The binder covers a surface of peptide-methionine (R)-S-oxide reductase from Bacteroidota that consists mostly of loops, with some strand alongside. Aromatic side chains lie there among charged and small polar ones.

Target sequence: MKLKKLFFLLIAAICLQNFSACAQTKAEKPLTDLPPVIQNADEYNELEGTEANVILKKGTERPFTGAYHDFKGKGVFICKQCNLPLFRSKDKFNSGTGWPSFDDVIEGNVEELPDADGQRTEIVCSNCKGHLGHVFRGEGFTDKQTRHCANSASLDFVQQVSVKE

The starting design is a helical minibinder of 65 residues: GFRERNMMIFMEAIAMMPPEDAPDPEDFRDNPYVQQMMQARNEDDFRRAMRQFFEDEDRQWRARQ

Computed backbone of the complex, before any changes:
């Protein structure tokens, strides 16, 4: 039997014995807890007024009336209906429009669909399919050449835990 | 540069509004905020005029509800 195989078996046994210590270290929560993503439509967050009109009926909130168009908090924007993380505050930029704008998304969590108007590209939450807004490309606001224009009514905000600094 | 890009943003914002709630484009020629957008010397002045346009339009819309 090769010495390396015997040594590897001994290391594996030691790792199993220390499993409790690693689990205890990993049991410390991050300083920011995101709410759990809601998978079952029967348990989605309740939507009222403008939220329901935007998310369920694909409406657009009136420009400059939402909570996030000039918001500068640091953290994560989540889907109002299902809590799926959608955008990071680091990707938010000031487009000068009446809606929050992001030049990137959290990977896999924002889906693009042809808009019913045949011209624009709709963006939706990939989990609940709730309407978020539209994406535009080639405008030159940032080097990514992409503006995800989202309705504030489709979003909640969770502050990043690293606020202590 | 900035005027062409920001005029596109202005028109997109109008197009996103429900047609029954959207301001009538025939009124833009005489609108003082649209005139300020057309005469803006930089992007900050353009965006300020555009914001004022939509804030004023929203006040008028709420008054009709």
């Amino acid at each position: 039997m090769k010495l390396k195989k015997l040594f590897f078996l001994l290391i594996a046994a030691i790792c199993l014995q220390n499993f409790s210590a690693c689990a205890q270290t990993k049991a410390e929560k991050p300083l920011t807890d995101l709410p759990p993503v809601i998978q079952n439509a029967d348990e989605y967050n309740e939507l009222e007024g403008t939220e329901a009109n935007v998310i369920l009926k694909k409406g657009t909130e009136r420009p400059f009336t939402g909570a996030y168009h000039d918001f500068k908090g640091k953290g994560v924007f989540i889907c109002k209906q299902c809590n799926l993380p959608l955008f990071r505050s680091k990707d938010k930029f000031n487009s000068g429009t009446g809606w929050p704008s992001f030049d990137d998304v959290i990977e896999g969590n924002v889906e693009e669909l042809p808009d019913a108007d045949g011209q624009r590209t709709e963006i939706v939450c990939s989990n609940c399919k709730g309407h978020l807004g539209h994406v535009f490309r080639g405008e030159g606001f940032t080097d990514k050449q992409t503006r995800h224009c989202a309705n504030s009514a489709s979003l909640d905000f969770v502050q990043q835990v690293s606020v202590k600094e | 540069g900035f005027r062409e890009r920001n005029m596109m943003i202005f028109m997109e914002a109008i197009a996103m509004m429900p047609p029954e709630d959207a301001p009538d484009p025939e009124d833009f020629r005489d609108n003082p905020y649209v005139q300020q957008m057309m005469q803006a010397r930089n992007e900050d002045d353009f965006r300020r005029a555009m914001r004022q346009f939509f804030e004023d339009e929203d006040r008028q819309w709420r008054a009709r509800q």

Every structure and outcome here comes from computational prediction, and none has been measured. Mutations are always in the binder, and each design is built on the running best and compared with it.

## Design 1

What happens on changing methionine 8 to arginine and aspartate 58 to asparagine?

Computed binding goes up, and both mutations carry forward. In helix 1, Met8 has no stable contact, and Arg8 only grazes target Glu139. In helix 4, Asn58 trades a salt bridge with target Arg62 for hydrogen bonds to that residue and the target's Pro63 backbone. Binder Arg51 loses its hydrogen bond to target His69, and binder Glu57 its salt bridge to Arg62. This design alone cannot apportion the credit.

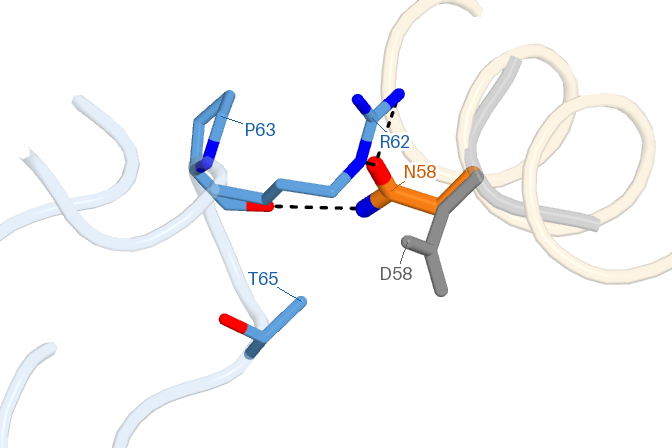
Aspartate 58 (gray) to asparagine (orange), with target Arg62, Pro63 and Thr65 in blue. Each close-up shows one of several predicted models, with close polar atoms joined by dashes; the text follows the consensus of the predictions, so the two can differ.

## Design 2

How does methionine 50 to arginine fare?

It is predicted to be helpful and joins the running best. Met50, in helix 4, hardly reaches target Gly96, whereas arginine hydrogen-bonds to its backbone. Glycine leaves its backbone accessible, which probably suits a long hydrogen-bond donor.

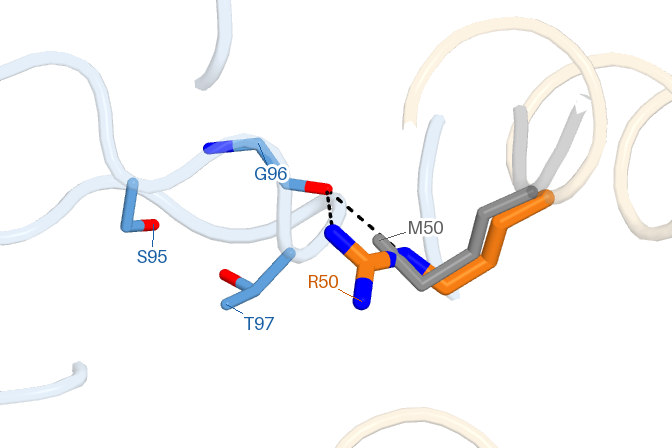
Methionine 50 to arginine, beside target Ser95, Gly96 and Thr97.

## Design 3

What follows from arginine 5 to methionine with asparagine 58 to tyrosine?

Computed binding goes down sharply, so the pair is dropped. In the running best, Arg5 of helix 1 hydrogen-bonds to the backbone of target Glu139, and Asn58 to target Arg62 and Pro63. The mutant cannot be placed reliably, so blaming the loss of those bonds remains an inference.

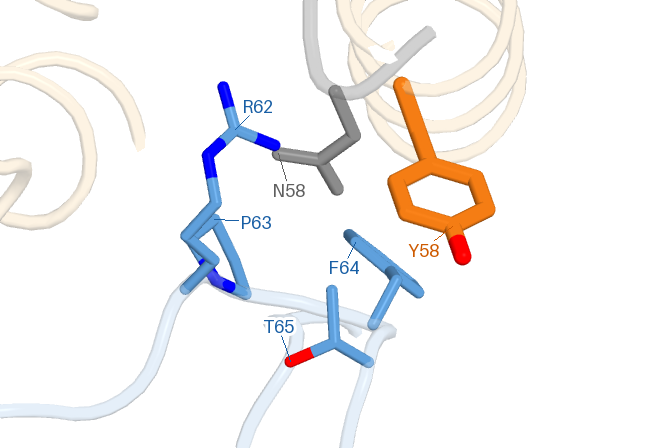
Asparagine 58 to tyrosine, with target Arg62 through Thr65.

## Design 4

And arginine 8 to methionine with asparagine 58 to isoleucine?

This pair is predicted to be very harmful and is discarded. The model finds no dependable binding arrangement. Arg8 has no lasting contact to lose, so suspicion falls on isoleucine, which cannot make asparagine's side-chain hydrogen bonds, though neither mutation is isolated.

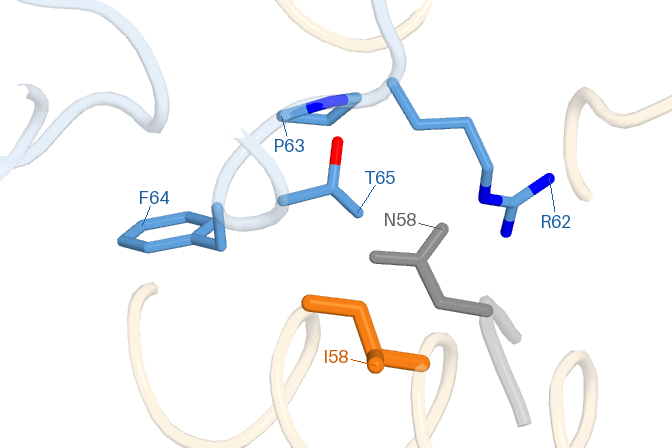
Asparagine 58 to isoleucine, with target Arg62 through Thr65.

## Design 5

What comes of arginine 47 to valine plus arginine 50 to serine?

The mutations are predicted to be harmless but bring no gain, so the running best stands. In helix 4, Val47 still rests against target Gly96 but loses arginine's hydrogen bond to the target's Ser95 backbone. Ser50 gives up the bond to Gly96. Given Arg50's earlier benefit, the contacts do not explain this tolerance.

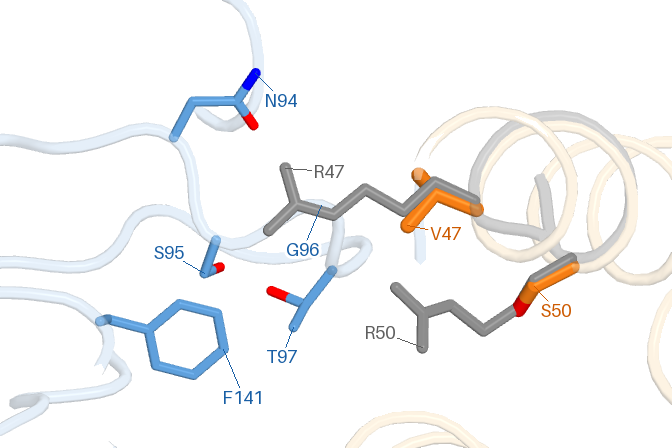
Arginine 47 to valine and arginine 50 to serine, near target Asn94 through Thr97 and Phe141.

## Design 6

How do arginine 51 to histidine and phenylalanine 54 to valine fare together?

Computed binding goes far down, and neither is kept. Both original helix 4 residues lie against target Phe64, with Phe54 also covering target Pro63 and Arg51 pairing with target Asp70. Shorter side chains may leave this patch uncovered, but the mutant's placement is too uncertain to tell.

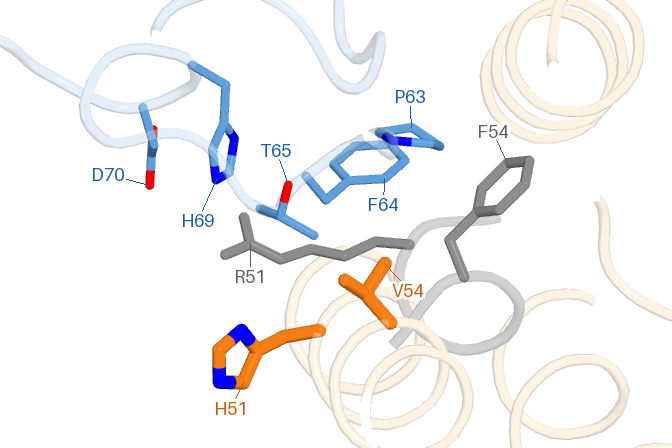
Arginine 51 to histidine and phenylalanine 54 to valine, with target Pro63, Phe64 and Asp70.

## Design 7

What does arginine 51 to lysine do?

It is predicted to be harmless, and the running best keeps arginine. Lysine retains the packing against target Phe64 without the salt bridge to target Asp70. That bridge seems dispensable when the side chain stays long and positive.

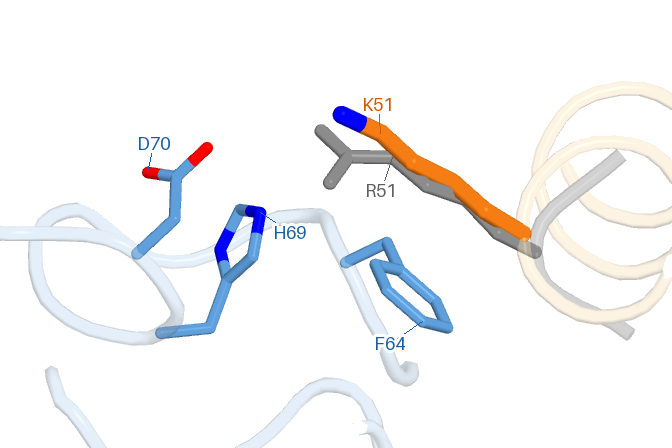
Arginine 51 to lysine, with target Phe64, His69 and Asp70.

## Design 8

What about arginine 51 to glutamate?

Computed binding goes down, and arginine stays. Like lysine, glutamate touches target Phe64 and lacks the bridge to target Asp70, so the missing bridge cannot be the whole explanation. A negative charge near Asp70 is the likelier problem.

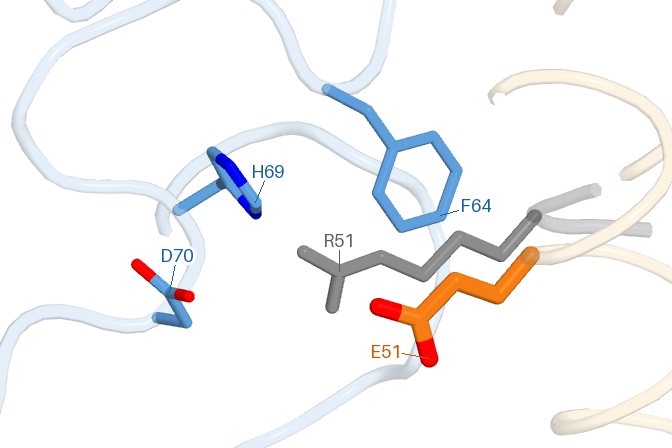
Arginine 51 to glutamate, with target Phe64, His69 and Asp70.

## Design 9

What is the effect of returning asparagine 58 to aspartate?

The reversal is predicted to be very harmful and is rejected. Binder Asp58 and Glu57 regain salt bridges with target Arg62, but the hydrogen bond to the target's Pro63 backbone disappears. Asparagine's amide can donate to a backbone carbonyl, while aspartate's carboxylate cannot. That bond appears to be worth more here than charge pairing.

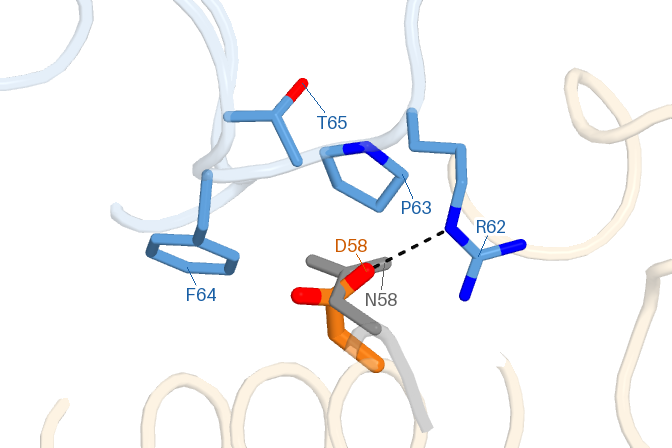
Asparagine 58 to aspartate, with target Arg62 through Thr65.

## Design 10

Where does methionine 16 to glutamate lead?

Computed binding goes up, giving a new running best. Met16, in helix 1, sits against target Thr60 and Trp99. Glutamate leaves Trp99, keeps touching Thr60 while hydrogen-bonding to it, and forms a salt bridge with target Arg120. These polar partners plausibly repay the lost hydrophobic contact.

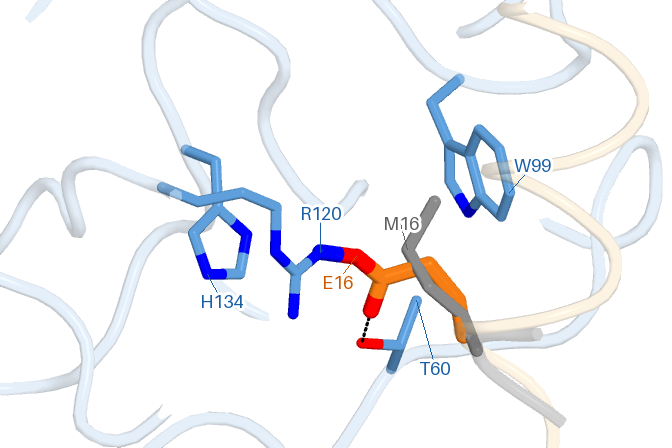
Methionine 16 to glutamate, among target Thr60, Trp99, Arg120 and His134.

## Design 11

What results from arginine 5 to lysine with glutamate 12 to proline?

Together they are predicted to be strongly harmful and are left behind. Lys5 loses arginine's hold on target Glu139 and Phe141. Where Glu12 only brushes target Phe136, Pro12 meets Glu139 and Phe141, and its backbone hydrogen-bonds to target Arg147. Binder Ala13 and Ala15 gain contacts, but Ala13 leaves target Trp99, and binder Ile9 leaves target Thr97 and Phe141. Proline may distort helix 1, although lysine could share the blame.

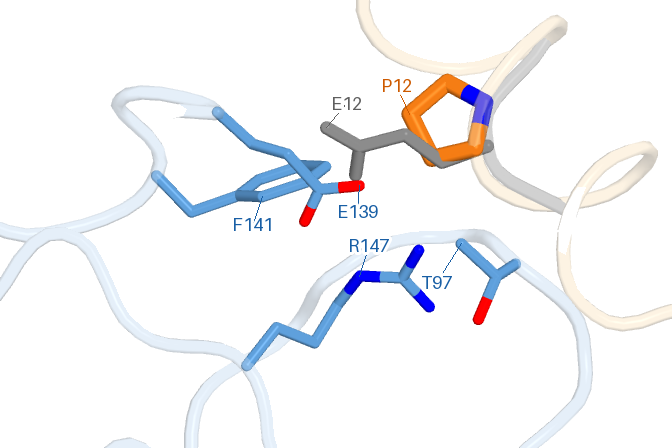
Glutamate 12 to proline, with the old binder overlaid on the new pose, near target Thr97, Glu139, Phe141 and Arg147.

## Design 12

How does the binder respond to arginine 3 to leucine and glutamate 16 to methionine?

Computed binding holds about level, and the running best is unchanged. Position 3 in helix 1 makes no steady contact either way. Met16 exchanges glutamate's polar bonds for packing against target Trp99 and Arg120, while binder Arg47 gains contact with target Gly96. Why this does not undo the gain of Design 10 is unclear.

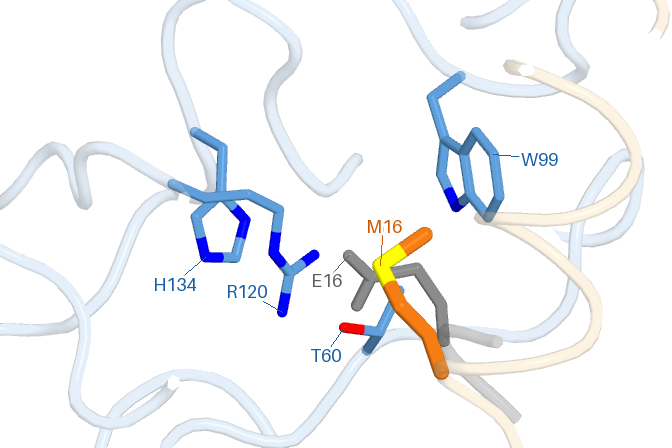
Glutamate 16 to methionine, among target Thr60, Trp99, Arg120 and His134.

## Design 13

What happens with arginine 5 to phenylalanine and arginine 47 to glycine?

The combination is predicted to be harmless, though it is not adopted. Phe5 keeps contact with target Phe141 but loses target Glu139, and Gly47 abandons target Asn94 and Ser95. Helix 1 contacts also shift: binder Glu12 gains a salt bridge to target Arg147, for example, while binder Glu16 leaves target Thr60. Aromatic packing and the new contacts may offset the losses.

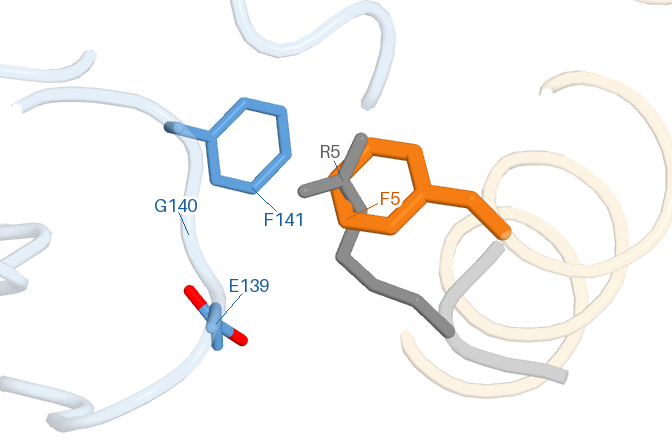
Arginine 5 to phenylalanine, beside target Glu139, Gly140 and Phe141.

## Design 14

With Glu16 in the binder, how does arginine 51 to glutamate fare?

Computed binding goes down steeply, so Arg51 remains. Contact with target Phe64 survives and the salt bridge to target Asp70 does not, again suggesting repulsion between acidic side chains.

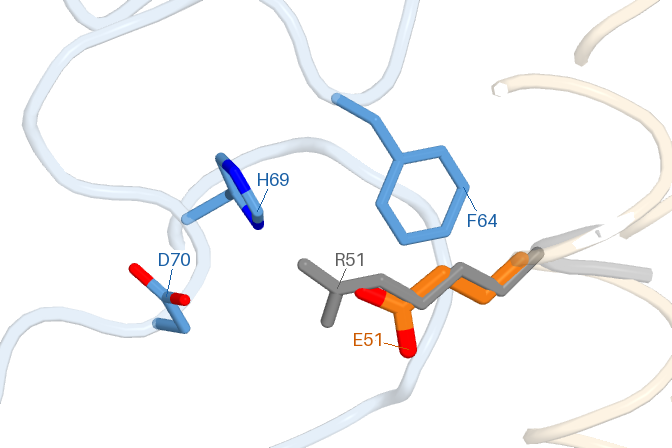
Arginine 51 to glutamate, near target Phe64, His69 and Asp70.

## Design 15

What does alanine 15 to leucine do?

It is predicted to be helpful and enters the running best. Neither residue touches the target consistently, so contacts do not explain the gain. Leucine might steady helix 1 within the binder, but that is conjecture.

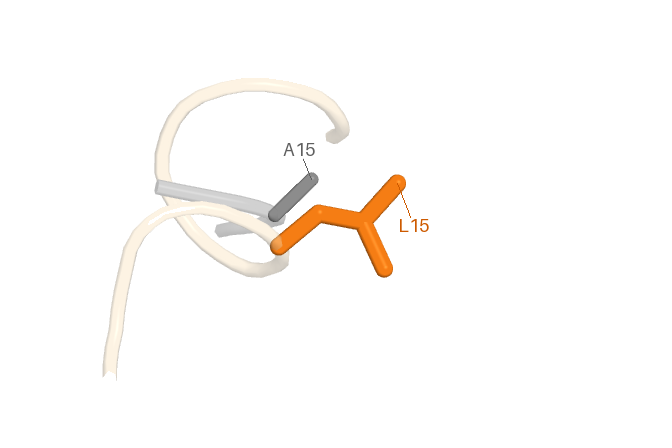
Alanine 15 to leucine, with no target residue near enough to draw.

## Design 16

Once the binder has Leu15, what comes of arginine 51 to glutamate?

The mutation is predicted to be very harmful and is set aside. Glutamate again lies against target Phe64 without pairing with target Asp70. The same direction in three backgrounds supports a local preference against negative charge.

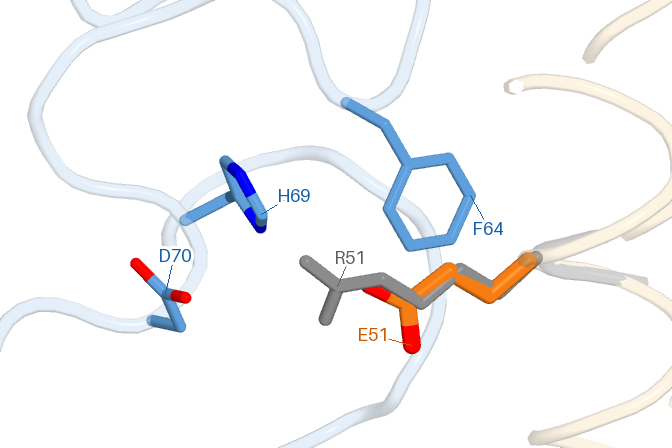
Arginine 51 to glutamate, beside target Phe64, His69 and Asp70.

## Design 17

How does arginine 5 to histidine turn out?

Computed binding goes down a long way, and arginine is retained. Arg5 hydrogen-bonds to the backbone of target Glu139 and lies along that residue and target Phe141, whereas histidine merely skims Phe141. Binder Glu12 now sits near the like charge of Glu139, binder Glu16 loses its hydrogen bond to target Thr60, and binder Met17 leaves target Arg62. Histidine may lack both arginine's reach and phenylalanine's hydrophobic face.

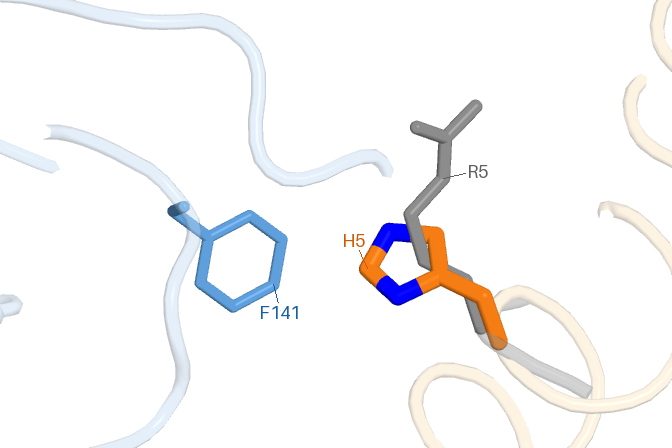
Arginine 5 to histidine, with the old binder overlaid on the new pose, beside target Phe141.

## What this target wants

The overall best is Design 15, with computed binding far above the start. It carries Arg8, Leu15, Glu16, Arg50 and Asn58: GFRERNMRIFMEAILEMPPEDAPDPEDFRDNPYVQQMMQARNEDDFRRARRQFFEDENRQWRARQ

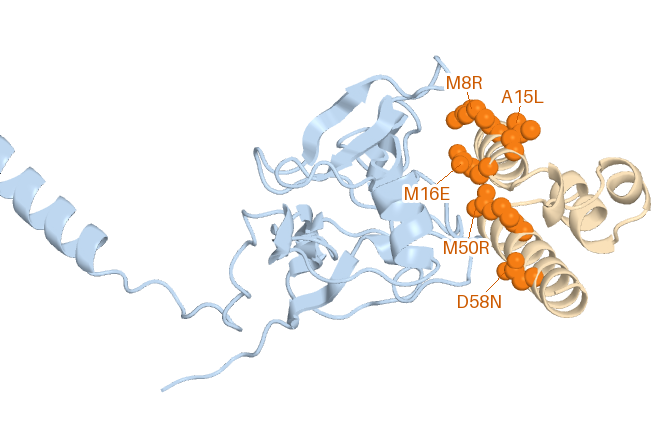
The whole final complex, with the target pale blue, the binder pale orange and side chains that differ from the start as orange spheres.

On binder helix 4, the predictions favor asparagine at 58, hydrogen-bonding to target Arg62 and the Pro63 backbone, and a long positive side chain at 51, beside target Phe64 and Asp70. Binder Phe54 and Trp61 supply aromatic packing on this loop, though neither is tested alone. Arginine at 50 improves on methionine, yet positions 47 and 50 tolerate joint replacement.

On binder helix 1, they favor a side chain at 5 that covers target Phe141, either arginine or perhaps phenylalanine. Glutamate at 16 suits target Thr60 and Arg120, although methionine does as well alongside binder Leu3. Leucine at 15 helps for reasons the contacts leave open. In the final model, binder Ile9 and Ala13 provide nonpolar packing, and binder Arg8 pairs with target Glu139.

The predictions argue against glutamate at 51, aspartate at 58 and histidine at 5. Less certainly, because they appear only in paired mutations, they also disfavor proline at 12, tyrosine or isoleucine at 58, and shortening 51 and 54 together.